User: The target is a blue (type 1) copper domain-containing protein from Caudoviricetes, possibly one domain of a longer chain. The binder is a 94-residue minibinder.
Target sequence: MGYDGNLVFEPSEVTIAAGESVHFVNNMLPPHNVVVEDHPEISHEGLAMMPGEEFDVTFAEAGDYTYWCGPHKGAGMIGTVHVE
Starting binder sequence: RVRIDARDANGNGNYPLVTMPANSSESLDETLRRAARAFVEKYGGLDESKLDLDPEEFSSDDRVAYVFPFDGDEFTLWRLKDEWYLMAVPRLNQ

Computed backbone of the complex, before any changes:
């Protein structure tokens, strides 16, 4: 079908301090959310669908967190947050 | 403060996409088949008669998306206002 698209979180790897938030922005090709592996309490499962829609995800505890977009996990929309 | 964008890595990737009006009288199965038919008419690549109509649902408030695999692709069906959208995405990042 002539696909040349590649959906990503950019940057896909970030480092923050404990208690800080990551600001997510939906730039195109909805729907997107943020599912944090093994952490439903941190996840933002609400779907972003409008261009420019944004939300924050707060990481209270130090650790390394893998996350993905629920609808697009199979497309490889996966990232990592390192919390120190 | 740290910002992450959900985007196409190259700007404006080419994704097969169809749209169709929502019909509140339709069941999910009927909606999936109608969207698949519209997709097949434009792009091929799906076969309505071979769909396993057991999509994964993602819903929040008044928003919903459904995801189903077919033949190595991930298909996402979502509703925005009075329209349904069906898009194919390649599996796995390159």
């Amino acid at each position: 079908m002539g696909y040349d698209g590649n959906l990503v979180f950019e940057p896909s790897e970030v480092t923050i301090a404990a208690g800080e938030s990551v600001h997510f922005v939906n730039n195109m090709l909805p729907p997107h959310n943020v599912v944090v592996e093994d952490h439903p309490e941190i996840s933002h499962e609400g779907l972003a669908m409008m261009p420019g829609e944004e939300f924050d995800v707060t990481f209270a505890e130090a650790g390394d967190y893998t996350y993905w977009c629920g609808p697009h996990k199979g497309a490889g929309m996966i990232g990592t947050v390192h919390v120190e | 403060r740290v910002r992450i964008d959900a985007r196409d890595a190259n700007g404006n990737g080419n994704y097969p996409l169809v749209t169709m009006p929502a019909n509140s009288s339709e069941s999910l199965d009927e909606t999936l088949r109608r969207a698949a038919r519209a997709f097949v008419e434009k792009y091929g690549g799906l076969d309505e008669s071979k769909l396993d109509l057991d999509p994964e649902e993602f819903s929040s408030d008044d928003r919903v998306a459904y995801v189903f695999p077919f033949d190595g692709d991930e298909f996402t069906l979502w509703r925005l206002k009075d329209e349904w959208y069906l898009m194919a995405v390649p599996r796995l990042n390159q």
Where does the binder sit?

Model: Its first strand, V2 to A9, lies along target strands and pairs backbone to backbone with V8, E10, H23, V25 and N27. Binder I4 sits in a greasy patch of target F9, V14, V22 and F24. The loop at N14 to P16 and helix residues F39 and Y43 meet the target's first residues, M1 to L7. Binder strands 3 to 6 cover target loops around P30, P31, L47, M49, P71 and H72, where binder R63 forms a salt bridge with target E53. The structures and the effects on binding are all computed estimates, and no experiment has tested them.

User: Start with I4R. What happens when that buried isoleucine on strand 1 becomes arginine?

Model: Predicted affinity falls by a large margin, so I4 stays. The isoleucine packs on target F9, V14, V22 and F24, while R4 finds no stable contact in the model. Neighbouring binder V2 also loses its contacts with target V14, I16 and H23. The likely reason is charge: arginine is poorly suited to a hydrophobic patch.

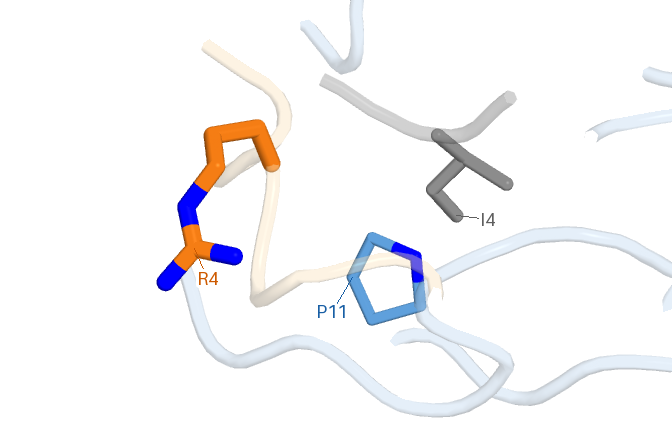
I4R near target P11, with the old side chain in gray, the new one in orange and the target in blue; the old binder is laid onto the new pose. Each close-up shows one of several predicted models, with close polar atoms joined by dashes; the text follows the consensus of the predictions, so the two can differ.

User: The next step is A6E, two residues along the same strand. A6 touches target F9 and H32 and pairs with the backbone of V25 and N27. How does glutamate do?

Model: It is predicted to be very damaging, and A6 is kept. The binder shifts in the model, the backbone pairing at this position disappears, and E6 only grazes target G5, N6, V8 and N27. A negative charge probably fits badly beside F9. Binder V2 picks up contacts with F9, V22 and F24, but they don't make up for the loss.

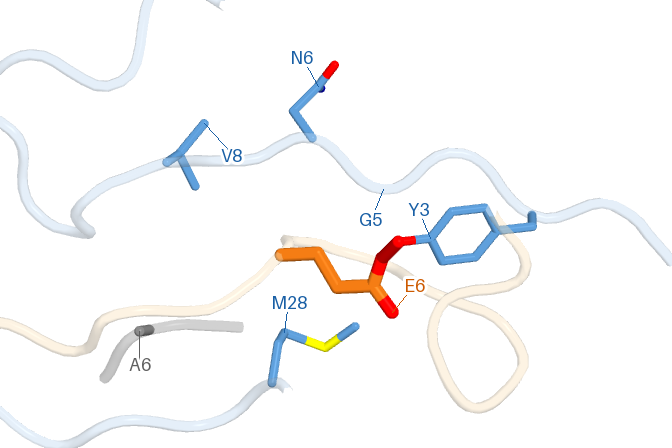
A6E with target Y3, G5, N6, V8 and M28, the old binder laid onto the new pose.

User: Now two substitutions together: A6M on strand 1 and Y43F on helix 1, where Y43 rests on target M1.

Model: The modelled interaction gets stronger, and both substitutions are carried forward. M6 keeps the backbone pairing with target V25 and N27 and reaches F9, F24, V25, N26, H32, F55 and M77. F43 only brushes M1. A long, hydrophobic side chain plausibly fills space that alanine leaves open, but Y43F is never tested alone, so the gain belongs to the pair.

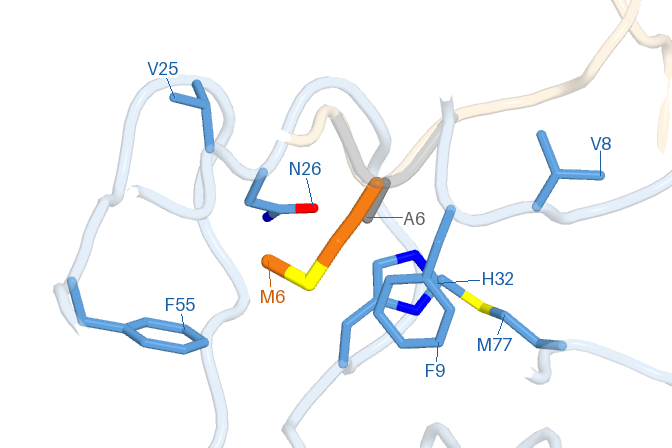
A6M with target V8, F9, V25, N26, H32, F55 and M77.

User: What about P16I? In the incumbent, that loop proline packs on target Y3.

Model: The predicted effect is negative, and P16 remains. I16 loses Y3 and makes only slight contact with target L29. Isoleucine is hydrophobic too, so polarity isn't the issue; proline's rigidity may suit this loop better. A new salt bridge between binder R7 and target E10 doesn't rescue the design.

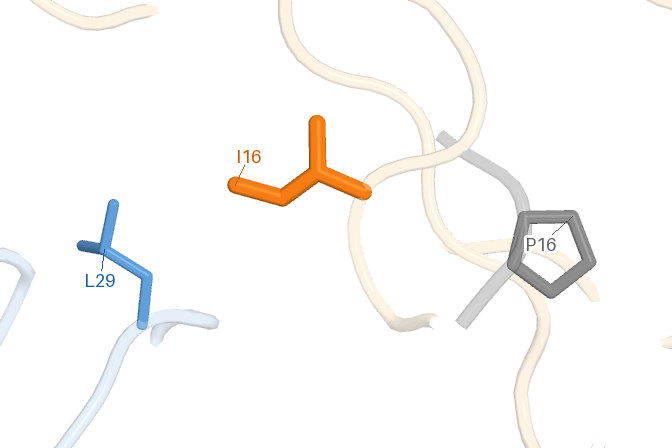
P16I with target L29, the old binder laid onto the new pose.

User: Then A65T, on strand 4, where the alanine touches target P31.

Model: Predicted affinity is essentially unchanged, so the incumbent keeps A65. T65 holds P31 and adds target L47 and P71, while binder F58 loses L47 and T76 loses P31. These gains and losses may roughly cancel.

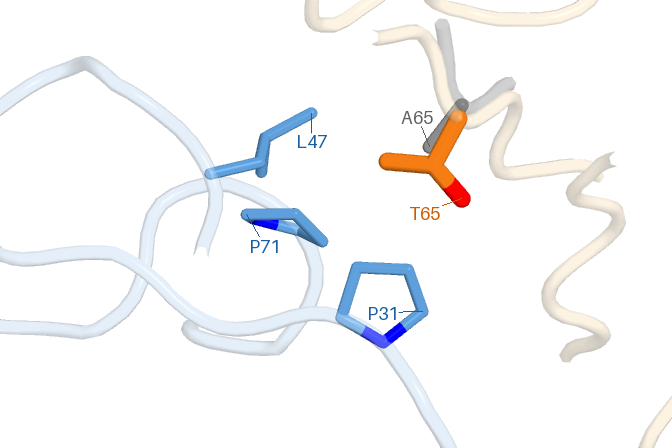
A65T with target P31, L47 and P71.

User: And L80Y on strand 5? L80 packs on target M50.

Model: It is predicted to be tolerated, with no real change, and L80 stays. Y80 keeps M50 and adds target M49. Both side chains are large enough to cover a methionine, which may be why the swap matters so little.

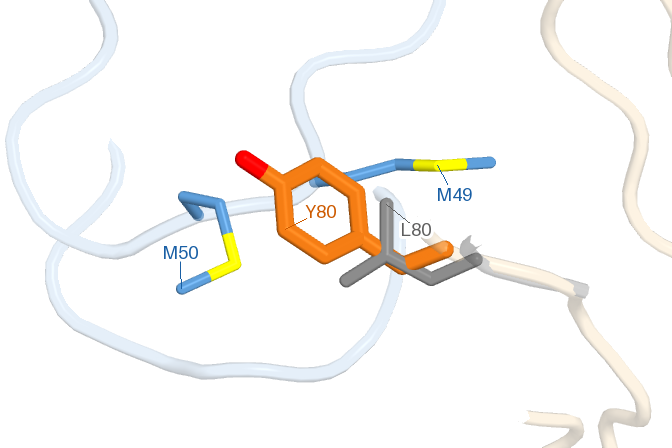
L80Y with target M49 and M50.

User: Consider P90A on strand 6. The proline packs on target Y3.

Model: This substitution is predicted to be advantageous, and A90 joins the incumbent. A90 leaves Y3 and packs on target A75, while binder P16 gains M1. Several contacts vanish elsewhere, including the backbone hydrogen bond between binder L92 and target G74. The contact changes don't clearly explain the gain; a smaller side chain may simply fit more easily here.

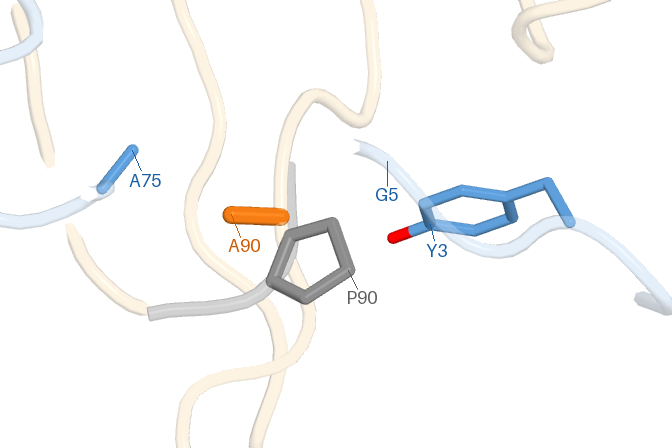
P90A with target Y3, G5 and A75.

User: R3K keeps the positive charge on strand 1. R3 packs on target V25. Does lysine do the same job?

Model: Not according to the prediction: the modelled interaction gets weaker, and R3 is retained. K3 still packs on V25, and some contacts appear elsewhere, though binder R1 loses target S21. Charge is conserved, so it can't account for the drop, and the contacts leave it largely unexplained.

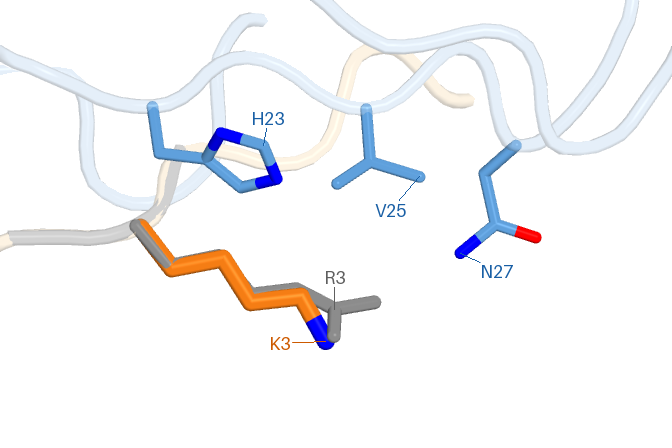
R3K with target H23, V25 and N27.

User: Next is a pair, F58M on strand 3 and V89E on strand 6. F58 packs on target G70 and P71, and V89 on L7.

Model: Together they are predicted to destabilize the complex strongly, and neither is kept. M58 still covers G70 and P71. E89 gives up L7 for packing and a hydrogen bond with target H72. Binder S60 and T76 also lose hydrogen bonds, to the L47 backbone and to H72. Swapping a hydrophobic side chain for a charged one at 89 is a plausible cause, but this step can't divide the blame.

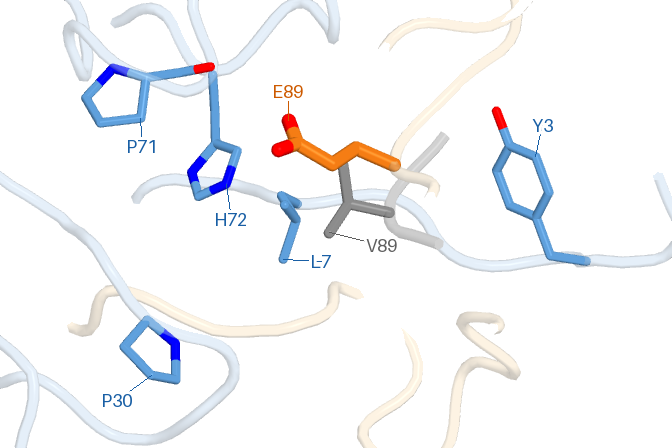
V89E with target Y3, L7, P30, P71 and H72.

User: How does F39L fare on helix 1, where the phenylalanine packs on target M1?

Model: Predicted affinity falls, so F39 stays. L39 hardly reaches M1. Leucine is smaller and lacks the aromatic ring, so it probably covers that methionine less well. A new hydrogen bond from the backbone of binder V89 to target Y3 doesn't offset this.

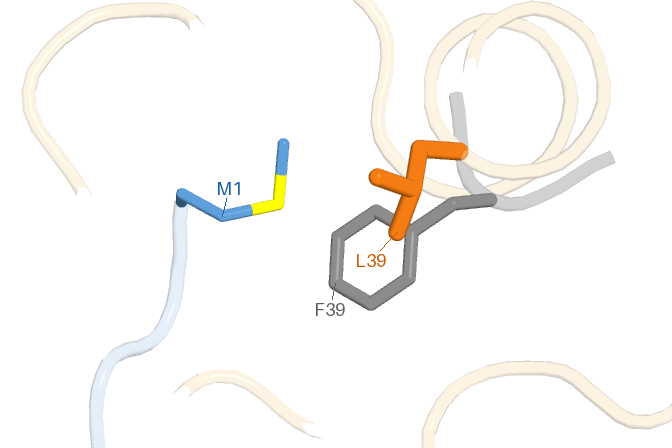
F39L with target M1.

User: Another pair: D5M on strand 1 and Y15I in the nearby loop. D5 pairs with the backbone of target E10 and packs on N27; Y15 touches G5, L7 and M28, and its side chain hydrogen-bonds to the backbone of N6.

Model: The predicted effect is negative, and the incumbent keeps D5 and Y15. M5 preserves the pairing and N27 and adds target V25. I15 loses all of Y15's listed contacts, touching Y3 and L29 instead. Isoleucine has no hydroxyl to replace the lost hydrogen bond, which may matter, but the two substitutions aren't separated.

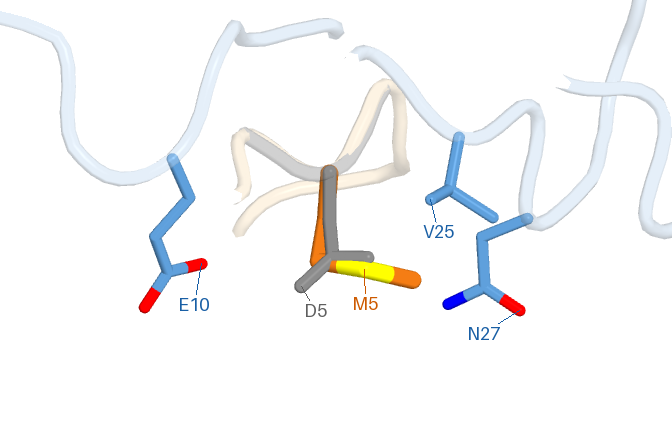
D5M with target E10, V25 and N27.

User: What does D73L do on strand 5? The aspartate lies near target Y3 with little real contact.

Model: It is predicted to stabilize the complex, and L73 is carried forward. L73 packs on target M1, and binder N14 regains hydrogen bonds to G2 and D4. A hydrophobic side chain likely suits M1 better than a charged one.

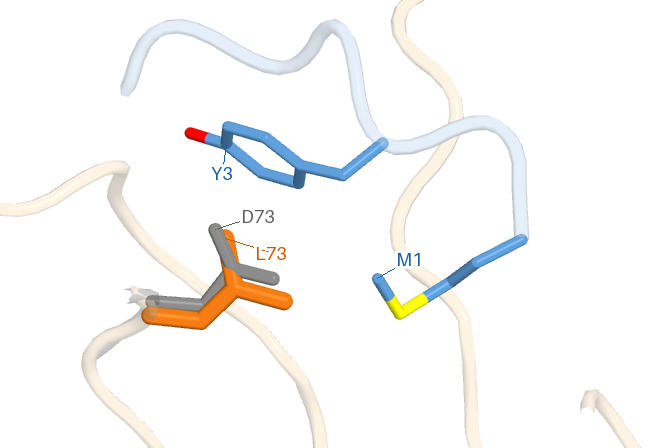
D73L with target M1 and Y3.

User: Now M6P with R7Q, adjacent on strand 1. M6 fills its hydrophobic pocket and pairs with V25 and N27; R7 pairs with V8 and packs on E10 and N27.

Model: The modelled interaction weakens drastically, and both originals stay. P6 and Q7 barely meet the target, and the backbone pairing at both positions is gone, as is that of binder A9 with target N6. Proline has no backbone N–H, so it probably disrupts the strand. This step alone doesn't show what R7Q contributes.

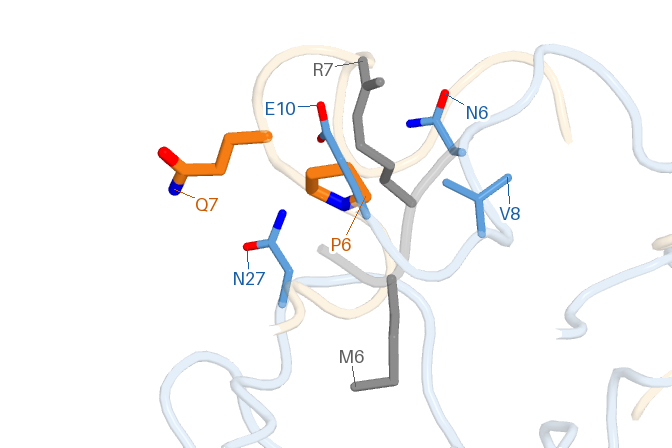
M6P and R7Q with target N6, V8, E10 and N27, the old binder laid onto the new pose.

User: Try V89F on strand 6. V89 packs on target L7 and H72, and its backbone hydrogen-bonds to Y3.

Model: Predicted affinity drops, and V89 remains. F89 keeps L7 and H72 and adds target P30, yet the hydrogen bond to Y3 disappears, along with one from the side chain of binder R91 to the Y3 backbone. The ring's extra bulk may disturb this edge.

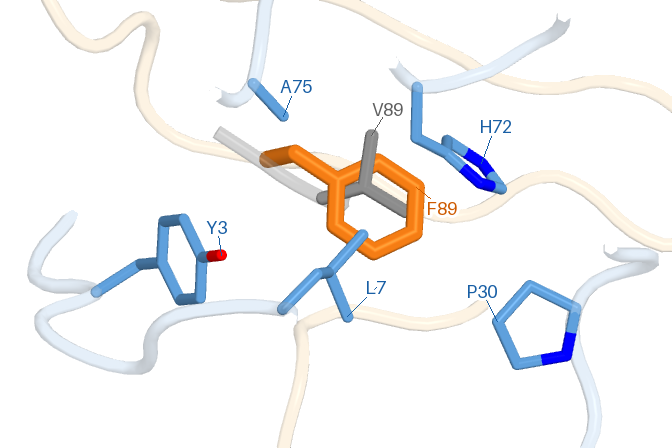
V89F with target Y3, L7, P30, H72 and A75.

User: And F58Y, on strand 3, against target G70 and P71?

Model: It is about neutral in the prediction, so F58 stays. Y58 keeps both contacts and adds a side-chain hydrogen bond to the backbone of G70. The aromatic ring is retained, which may explain why little changes.

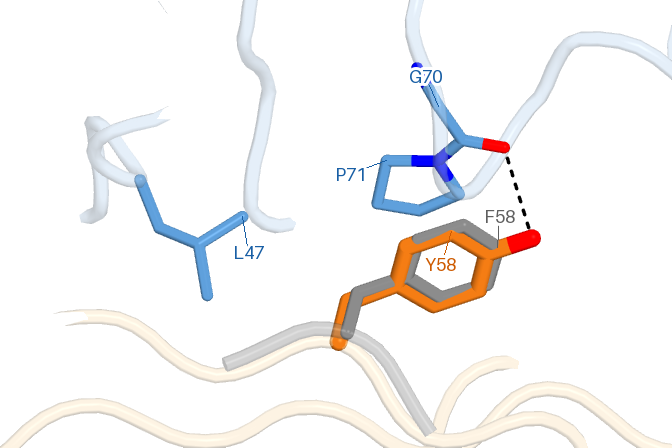
F58Y with target L47, G70 and P71.

User: M6P comes again, this time with R63K on strand 4. R63 bridges target E53, packs on L47 and M49, and hydrogen-bonds to the L47 backbone.

Model: The pair is predicted to be severely damaging, and neither is adopted. K63 retains every one of R63's contacts. P6 loses the pocket and the pairing, touching only target E10, and binder R7 loses its pairing with V8. That points towards proline as the likelier culprit, though R63K is not tested alone.

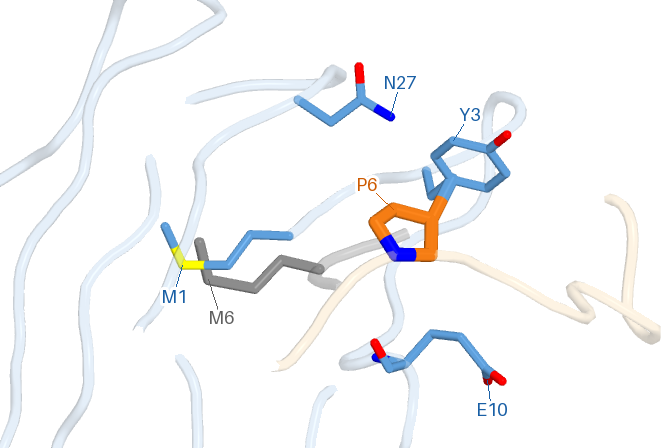
M6P with target M1, Y3, E10 and N27, the old binder laid onto the new pose.

User: What does R7Q do by itself?

Model: Predicted affinity barely moves, and the incumbent keeps R7. Q7 still pairs with the backbone of target V8 and trades packing on E10 and N27 for a hydrogen bond to N27. A polar, uncharged side chain seems adequate here. It also suggests that M6P drives most of the loss when the two are combined.

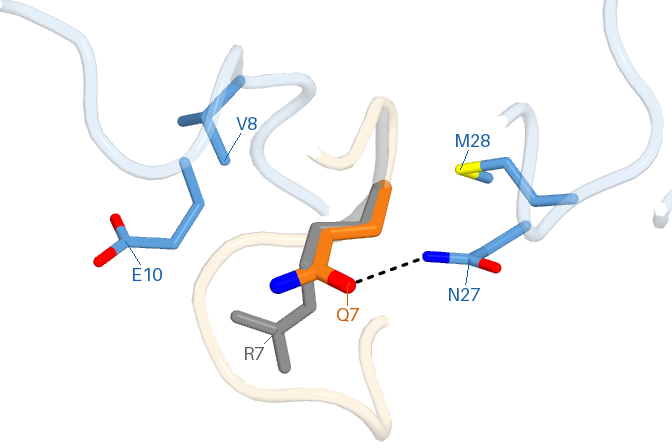
R7Q with target V8, E10, N27 and M28.

User: Which design is the overall best, and how does it compare with the start?

Model: It is the incumbent after D73L, carrying A6M, Y43F, P90A and D73L. Its predicted affinity is far above that of the starting design, and the modelled interface is confident.
Final binder sequence: RVRIDMRDANGNGNYPLVTMPANSSESLDETLRRAARAFVEKFGGLDESKLDLDPEEFSSDDRVAYVFPFDGLEFTLWRLKDEWYLMAVARLNQ

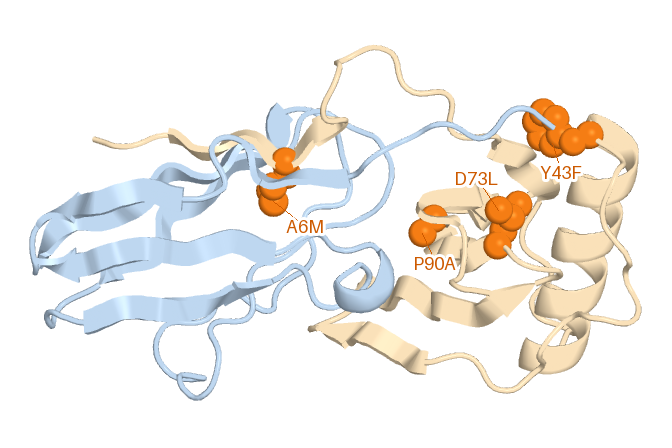
The whole final complex, target in pale blue and binder in pale orange, with the side chains that differ from the start as orange spheres.

User: So what does this target want from a binder?

Model: The predictions favor a first strand that keeps its backbone pairing with target V8, E10, H23, V25 and N27. Position 4 needs a hydrophobic side chain such as isoleucine, not arginine. Position 6 favors methionine in the pocket around F9, F24, H32, F55 and M77, though its gain came with Y43F; glutamate and, very probably, proline are to be avoided. Arginine is preferred to lysine at position 3, while position 7 accepts arginine or glutamine.

Around target M1, phenylalanine at 39 and leucine at 73 are favored, and proline at 16 is better than isoleucine. Tyrosine at 15 looks worth keeping, although its replacement was tested only alongside D5M. On the last strand, alanine beats proline at 90, and valine beats phenylalanine at 89; glutamate there is suspect, but was tested only with F58M.

Over the target's G70 and P71, position 58 takes phenylalanine or tyrosine equally well. Positions 65 and 80 tolerate the changes tried, alanine to threonine and leucine to tyrosine. At 63, a positive charge facing E53 looks sensible, with lysine's own effect unresolved. Above all, avoid putting charge into the hydrophobic patches or breaking the first strand, and don't judge a substitution by its number of contacts alone.